# Substitutions in a nanobody against a DUF3253 domain-containing protein

Target, a DUF3253 domain-containing protein: MNEKPSRLHKQQKVKKKKKRLDEPVVIERIMALCHAVGPTKSITPQQVAAALDEEDWHSYLRPVRVAAAKLARDGRIEILRKGKPVDPDDFKGVIRLRLSSRDEEE

Starting nanobody binder, numbered sequentially along the chain: QVQLVESGGGLVQAGGSLRLSCVVSGSGFSLYSPGWYRQAPGKQRELVAAILGDDFTLYVDSVKGRFTISKDNAKKTVYLQMNSLKPEDTADYFCNLTSDDGDGGEVWGQGTQVTVSS

Here is the predicted structure of the unmutated complex.
């Protein structure tokens, strides 16, 4: 508190740990990866989470599932289990995410 | 049945390079999205890099610009070129194949150890 000069100008600006990312950022990342692989391929929640925060990726698995459910309710993606679309309001287990075939504006 | 065998690990000084290989036996190689994961002692197995879809590559932040994932469909082989290695890259490295059509299947290799000394 008293003295901050020696630690600050270089270290604080560069090495500050990322803040917790909010839902719009998680949604954007899901859509970006789904678009990148195209509508016939799928991605996993871990791939999204790792792209959001490499060090703390595990804590993003639940936010990714929540965001995916919202996107699926909106018809923007499909949530897949064992290759089949599942109910976005009632799903469990290992899932994948895929761009919906709907052609809508953002 | 699909099997994976990793190789190319070893001991290297910081700043050095290694190339990991993952040879896939069995049918259906082209139906999978390959990836490399790593696990340091006491830590969870974590994504390092993956090829999603046909040719989209995904890297975690700590390896971007240093590691390159690639594949050779004819040889059924997945590679990880690791340059500018750091002690923090020390881990067991695992090759992984996941189905990219949404069926959720995964296959793992046995791992190959990479040790980076300072």
């Amino acid at each position: 508190m008293n003295e901050k000069p020696s630690r600050l100008h270089k270290q604080q600006k560069v090495k500050k740990k990322k803040k917790r990312l909010d839902e719009p950022v998680v949604i954007e990342r899901i859509m970006a990866l789904c678009h990148a692989v195209g509508p016939t391929k799928s991605i996993t929640p871990q791939q999204v989470a790792a792209a959001l925060d490499e060090e703390d990726w595990h804590s993003y698995l639940r936010p990714v599932r929540v965001a995916a459910a919202k996107l699926a309710r909106d018809g923007r993606i499909e949530i897949l289990r064992k290759g089949k679309p599942v109910d976005p309001d009632d799903f469990k287990g290992v899932i994948r995410l895929r761009l919906s075939s709907r052609d809508e504006e953002e | 049945q699909v099997q994976l065998v990793e190789s190319g690990g070893g001991l290297v000084q910081a700043g050095g390079s290694l190339r990991l290989s993952c040879v896939v036996s069995g049918s259906g190689f082209s139906l999978y999205s390959p990836g490399w994961y790593r696990q340091a002692p006491g830590k969870q197995r974590e994504l390092v890099a993956a090829i999603l879809g046909d040719d989209f590559t995904l890297y975690v932040d700590s390896v971007k610009g240093r590691f390159t994932i690639s594949k050779d469909n004819a040889k059924k082989t997945v590679y990880l070129q690791m340059n500018s290695l750091k002690p923090e890259d020390t881990a067991d490295y695992f090759c992984n194949l996941t189905s990219d059509d949404g069926d959720g299947g995964e296959v793992w290799g046995q791992g190959t150890q990479v040790t980076v000394s300072s």

All structures and outcomes here come from computer prediction, not from an assay.

## Trial 1: Ser33Asn + Asp103Tyr

Q: The binder's Ser33, in CDR1, has no steady target contact, and Asp103, in CDR3, grazes target Lys82 and Gly83. Does Ser33Asn + Asp103Tyr push predicted affinity up or down from the starting design?

A: Far down. The model finds no reliable pose, and either substitution could be responsible.

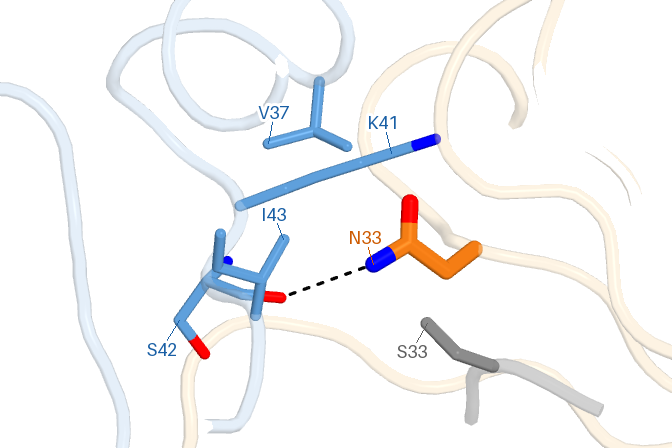
Ser33Asn near Val37, Lys41, Ser42 and Ile43, with the old side chain gray, the new one orange and target residues blue. Here and below, any dashes link polar atoms that lie close in one sampled model; some don't hold up in repeat predictions, and the text doesn't count them.

## Trial 2: Gly104Asp

Q: Gly104, in CDR3, brushes target Arg96. Would one expect Gly104Asp to bind less well than the parent, the best design so far?

A: No, better binding is expected, and this variant becomes the parent. Asp104 makes no steady contact, so the cause is unclear, though negative charge may suit the basic residues nearby.

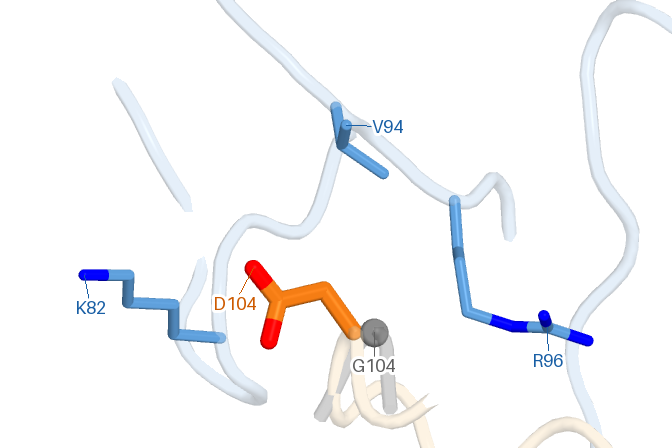
Gly104Asp with target Lys82, Val94 and Arg96.

## Trial 3: Leu52Ser + Leu58Thr

Q: In CDR2, Leu52 rests against target Val37 and Gln47, and Leu58 against Gln47. Is Leu52Ser + Leu58Thr predicted to bind more tightly than the parent?

A: No, far less tightly, with no dependable pose. Two smaller, polar side chains probably sacrifice nonpolar packing, though their effects cannot be separated.

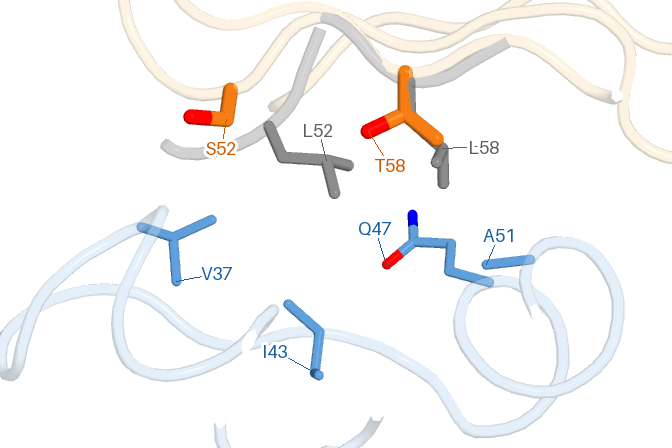
Leu52Ser + Leu58Thr overlaid on the parent's pose, with target Val37, Ile43 and Gln47.

## Trial 4: Asp103Tyr + Gly105Leu

Q: In CDR3, Asp103 grazes target Lys82, while Gly105 has no lasting contact. Does Asp103Tyr + Gly105Leu tighten or loosen the modelled complex?

A: It loosens it greatly, leaving the pose uncertain. Tyr103 also appears in trial 1, so losing an acid near Lys82 is a plausible cause, but neither trial isolates it.

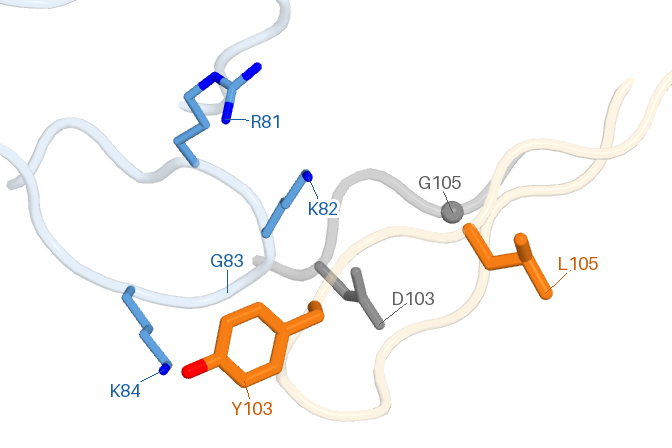
Asp103Tyr + Gly105Leu overlaid on the parent's pose, with target Arg81, Lys82 and Gly83.

## Trial 5: Leu52Trp

Q: Leu52 lies against target Val37 and Gln47. Is predicted binding gained or reduced with Leu52Trp?

A: Sharply reduced, and no convincing pose emerges. Tryptophan is largely nonpolar too, but probably too bulky for this space.

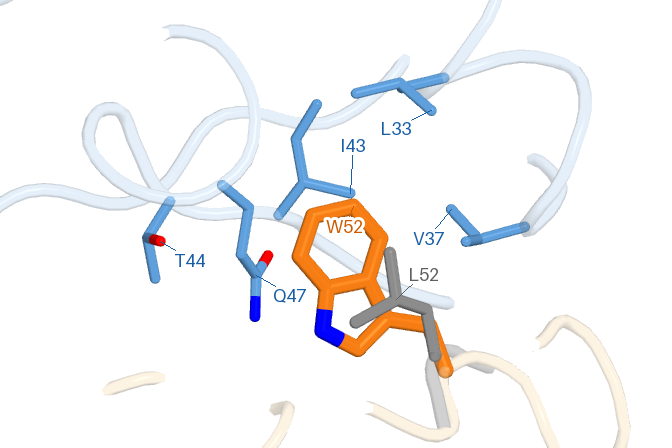
Leu52Trp overlaid on the parent's pose, with target Val37, Ile43 and Gln47.

## Trial 6: Asp54Asn + Gly105Thr

Q: Asp54, in CDR2, lightly touches target Lys41, and Gly105 has no steady partner. Which way does Asp54Asn + Gly105Thr move predicted affinity?

A: Up, and both substitutions join the parent. Asn54 packs against target Val37 and hydrogen-bonds to the backbone of Ala36. Thr105 finds no steady contact, and binder Asp61 loses a hydrogen bond to target Glu54. Asparagine's amide can donate a hydrogen bond where aspartate cannot, which may explain the gain, although neither substitution is tested alone.

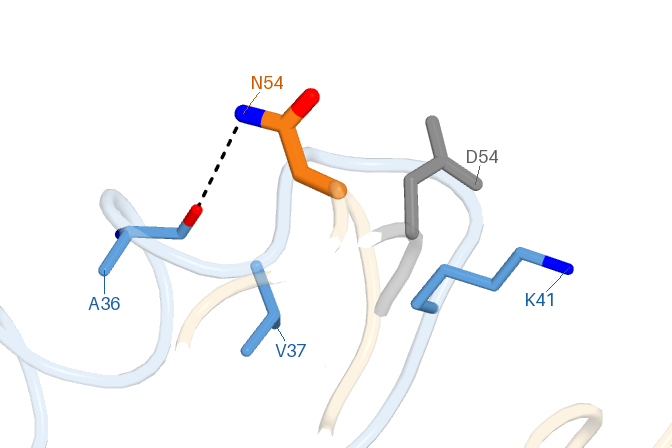
Asp54Asn with target Ala36, Val37 and Lys41.

## Trial 7: Gly53Leu

Q: Gly53, in CDR2, skims target Ala36, Val37 and Lys41. Should Gly53Leu be expected to bind less well than the parent?

A: Yes, much weaker binding is expected, with no reliable pose. There may be no room for a side chain, or the loop may need glycine's backbone freedom.

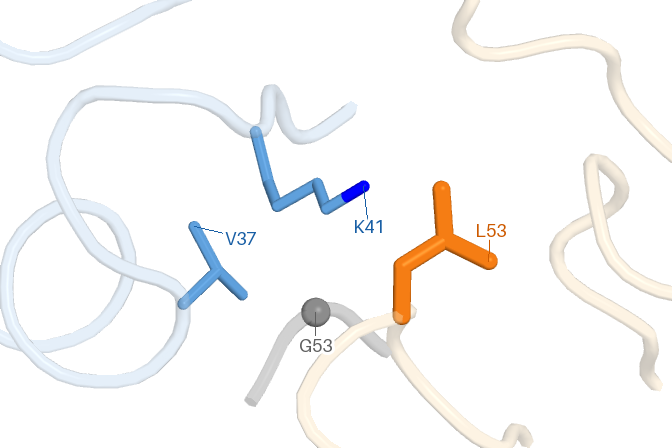
Gly53Leu with target Val37 and Lys41.

## Trial 8: Ser99Tyr + Gly102Leu

Q: In CDR3, Ser99 has a backbone-mediated hydrogen bond with target Arg96, and Gly102 bonds backbone to backbone with Gly83. Is Ser99Tyr + Gly102Leu predicted to bind more tightly?

A: No, less tightly. Both bonds disappear, as does one between binder Asp100 and target Ser42. Tyr99 has no steady contact, and Leu102 only grazes target Lys82. The added bulk probably shifts the loop.

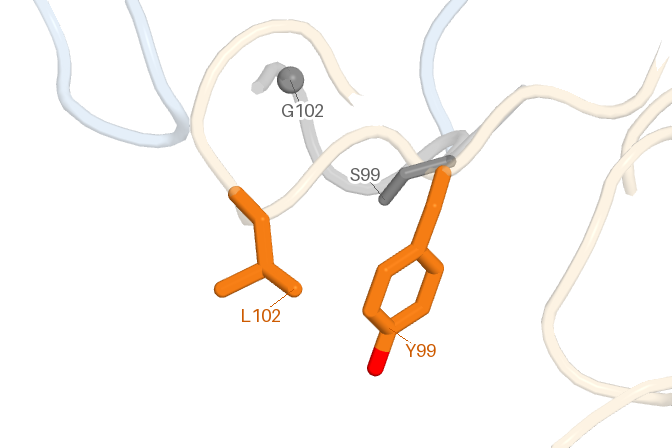
Ser99Tyr + Gly102Leu, with the parent overlaid on the variant's pose.

## Trial 9: Ser99Phe

Q: Ser99 hydrogen-bonds with target Arg96. In the model, does Ser99Phe tighten or loosen the complex?

A: It loosens it greatly. Phe99 makes no steady contact, and binder Asn54 and Asp100 lose hydrogen bonds to target Ala36 and Ser42, respectively. Framework Gln44 gains packing against target His58, evidently too little to compensate. As in trial 8, an aromatic ring here seems to unsettle the interface.

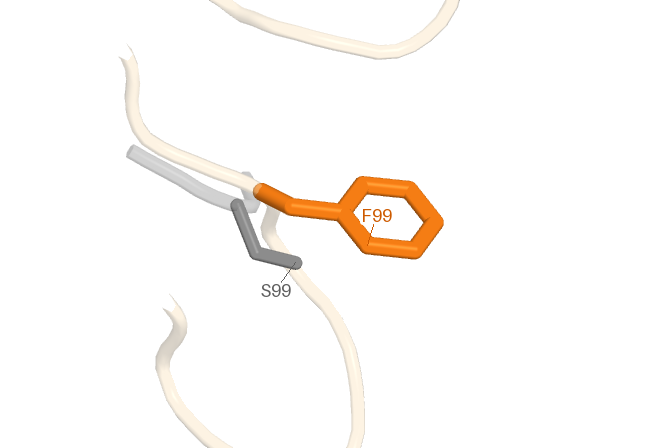
Ser99Phe, with no target residue close enough to draw.

## Trial 10: Thr57Asn

Q: Thr57, in CDR2, has no lasting target contact. Does Thr57Asn gain or reduce computed binding?

A: It reduces it. Asn57 makes no steady contact either, but binder Asn54 loses its bond to target Ala36. Threonine may help hold CDR2 in shape.

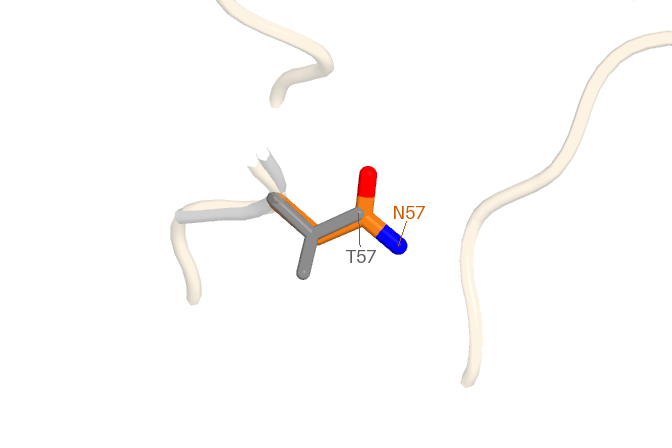
Thr57Asn, with no target residue within drawing range.

## Trial 11: Leu52Ile

Q: Leu52 nestles against target Val37 and Gln47. Does Leu52Ile send predicted affinity up or down?

A: Down. Ile52 keeps both contacts and adds target Ile43, yet the bonds from binder Asn54 to Ala36 and from Asp100 to Ser42 are lost. Branching closer to the backbone may nudge the binder out of alignment.

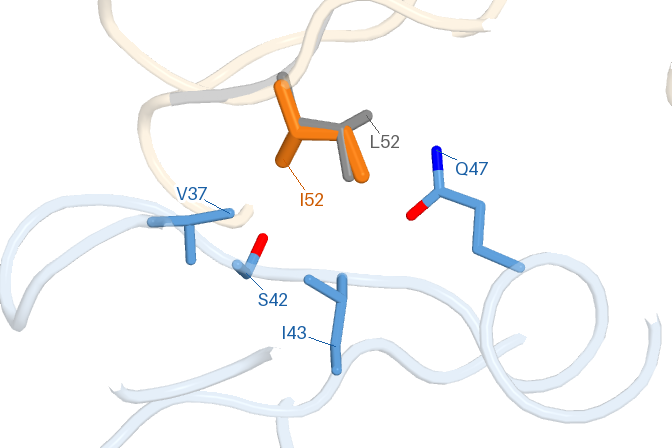
Leu52Ile with target Val37, Ile43 and Gln47.

## Trial 12: Gly53Ile + Gly102Lys

Q: Gly53 brushes target Ala36, Val37 and Lys41, and Gly102 shares a backbone hydrogen bond with Gly83. Would one anticipate weaker binding from Gly53Ile + Gly102Lys?

A: Yes, far weaker binding is predicted, without a settled pose. Trial 7 suggests that a side chain at 53 could suffice, so the effect of Lys102 is unknown.

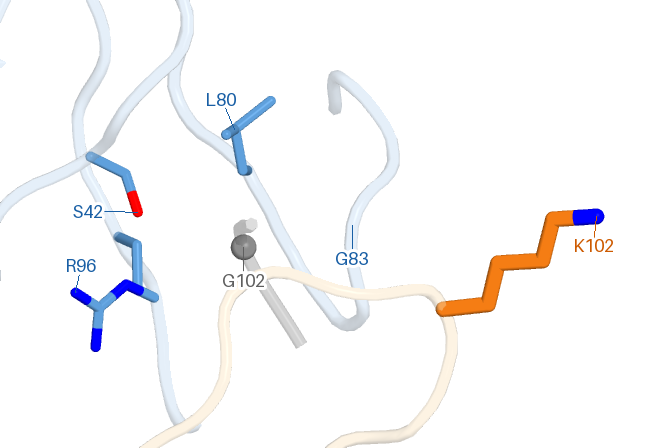
Gly102Lys overlaid on the parent's pose, with target Ser42, Gly83 and Arg96.

## Trial 13: Gly53Leu + Phe56Met

Q: Gly53 skims target Ala36, Val37 and Lys41, while Phe56, also in CDR2, lies against Leu33 and Ala36. Is Gly53Leu + Phe56Met modelled as binding more tightly?

A: No, much less tightly, with no trustworthy pose. Leu53 does this alone, so Met56 offers no rescue but cannot otherwise be judged.

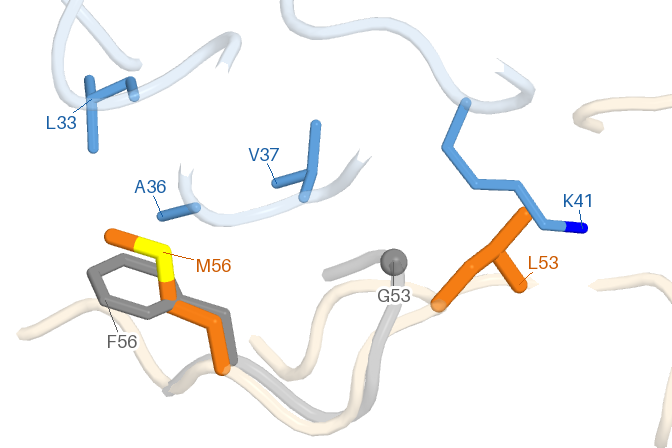
Gly53Leu + Phe56Met overlaid on the parent's pose, with target Leu33, Ala36 and Val37.

## Trial 14: Asp104Glu

Q: In the current parent, Asp104 lightly touches target Lys82 and Val94. Does Asp104Glu tighten or loosen the computed complex?

A: It loosens it. Glu104 packs against target Arg81, Lys82 and Val94 and hydrogen-bonds to the Lys82 backbone, so the contacts do not explain the loss. Ordering a longer, more flexible side chain may carry a cost.

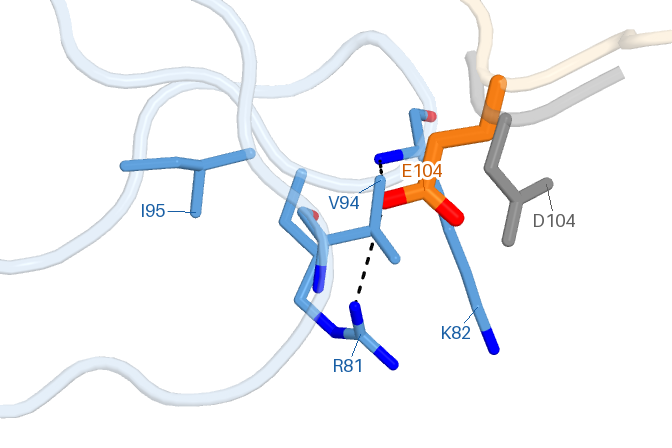
Asp104Glu with target Arg81, Lys82 and Val94.

## Trial 15: Gly53Ser

Q: Gly53 just reaches target Ala36, Val37 and Lys41. With Gly53Ser, is predicted binding gained or reduced?

A: Greatly reduced, and the pose becomes unreliable. Even a small, polar side chain is disfavored, suggesting a need for glycine itself.

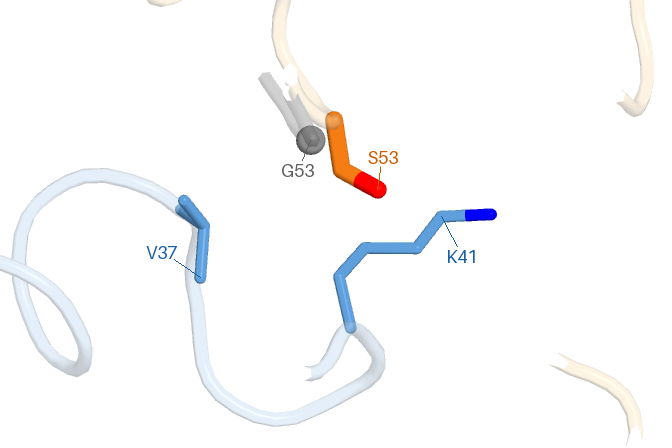
Gly53Ser overlaid on the parent's pose, with target Val37 and Lys41.

## Trial 16: Thr98Val

Q: Thr98, in CDR3, grazes target Arg96. Does Thr98Val push modelled affinity up or down?

A: Up, and the variant becomes the parent. Val98 only brushes target Thr44 and Arg96, but binder Gly102 gains a hydrogen bond with Ser42, and Gln44 packs against His58. Binder Glu46 also nears the like-charged target Glu54. Exchanging a hydroxyl for a methyl preserves shape and may seat CDR3 better.

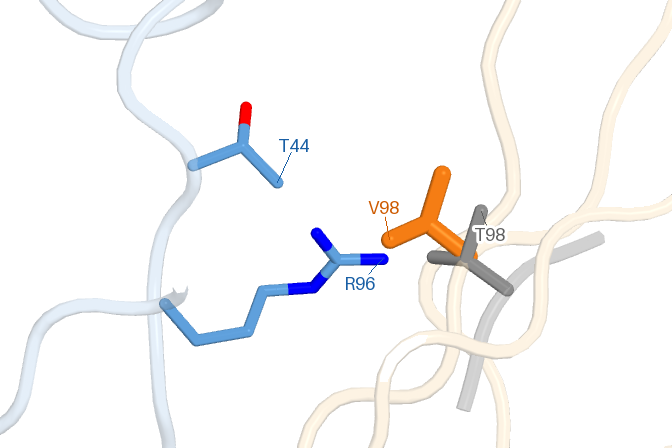
Thr98Val with target Thr44 and Arg96.

## Trial 17: Leu52Asn + Asp101Ser

Q: Leu52 rests against target Val37 and Gln47, and Asp101, in CDR3, brushes Ser42, Gly83 and Arg98. Is Leu52Asn + Asp101Ser expected to bind less well than the parent?

A: Yes, far weaker binding is expected, and no firm pose is found. Losing nonpolar packing at 52 is a likely cause, though removing an acid near target Arg98 may contribute.

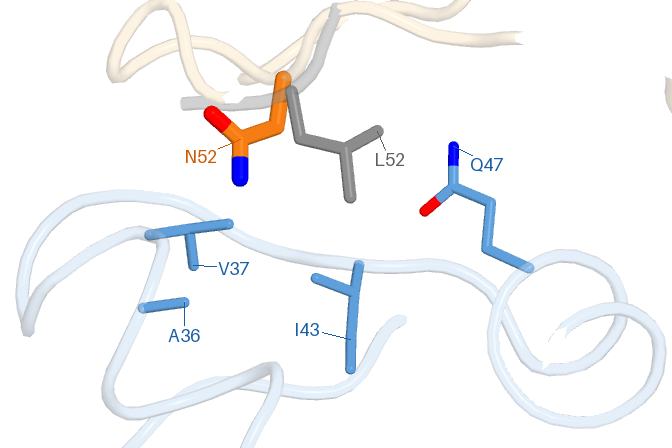
Leu52Asn overlaid on the parent's pose, with target Val37, Ile43 and Gln47.

## The final design

The best design is the trial 16 variant, carrying Asp54Asn + Thr98Val + Gly104Asp + Gly105Thr. It is predicted to bind far better than the starting design, with a confidently modelled interface.

Final sequence: QVQLVESGGGLVQAGGSLRLSCVVSGSGFSLYSPGWYRQAPGKQRELVAAILGNDFTLYVDSVKGRFTISKDNAKKTVYLQMNSLKPEDTADYFCNLVSDDGDDTEVWGQGTQVTVSS

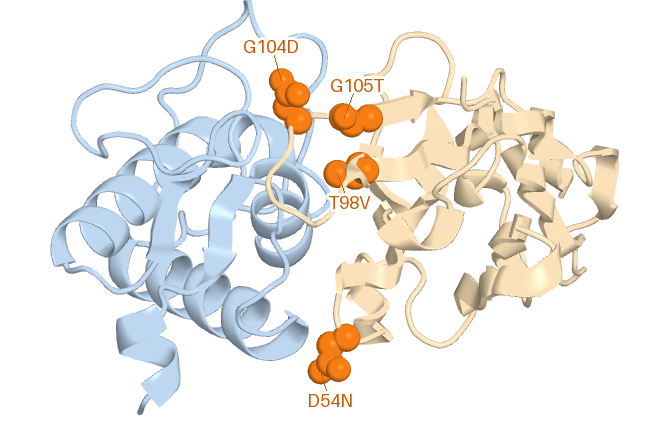
The final complex, with the target pale blue, the binder pale orange and side chains differing from the start as orange spheres.

## What this target wants from a binder

In CDR2, the predictions favor leucine at 52 against target Val37 and Gln47, glycine at 53 and threonine at 57. Asn54, adopted together with Thr105, bonds to the target's Ala36 backbone. Phe56 covers target Leu33 and Ala36, and Leu58 meets Gln47, though neither is tested alone.

In CDR3, they favor valine at 98, small serine at 99 and the short acid aspartate at 104, beside target Lys82 and Val94. Binder Asp100 forms a salt bridge with Lys41, while Asp100, Gly102 and Asp103 make backbone-mediated hydrogen bonds with target Ser42, Gly83 and Arg96.

The framework, never varied here, also contributes: Arg38 forms a salt bridge with target Glu54, which Val60 and Ser62 also contact. Binder Gln44, Glu46 and Leu47 pack against target His58, Trp57 and the Gln47/Ala50 patch, respectively.

The predictions argue against a side chain at 53, a bulkier, differently branched or polar residue at 52, an aromatic ring at 99 and a longer acid at 104. Variants replacing Asp101, Gly102 or Asp103 also fare worse, but always alongside another substitution.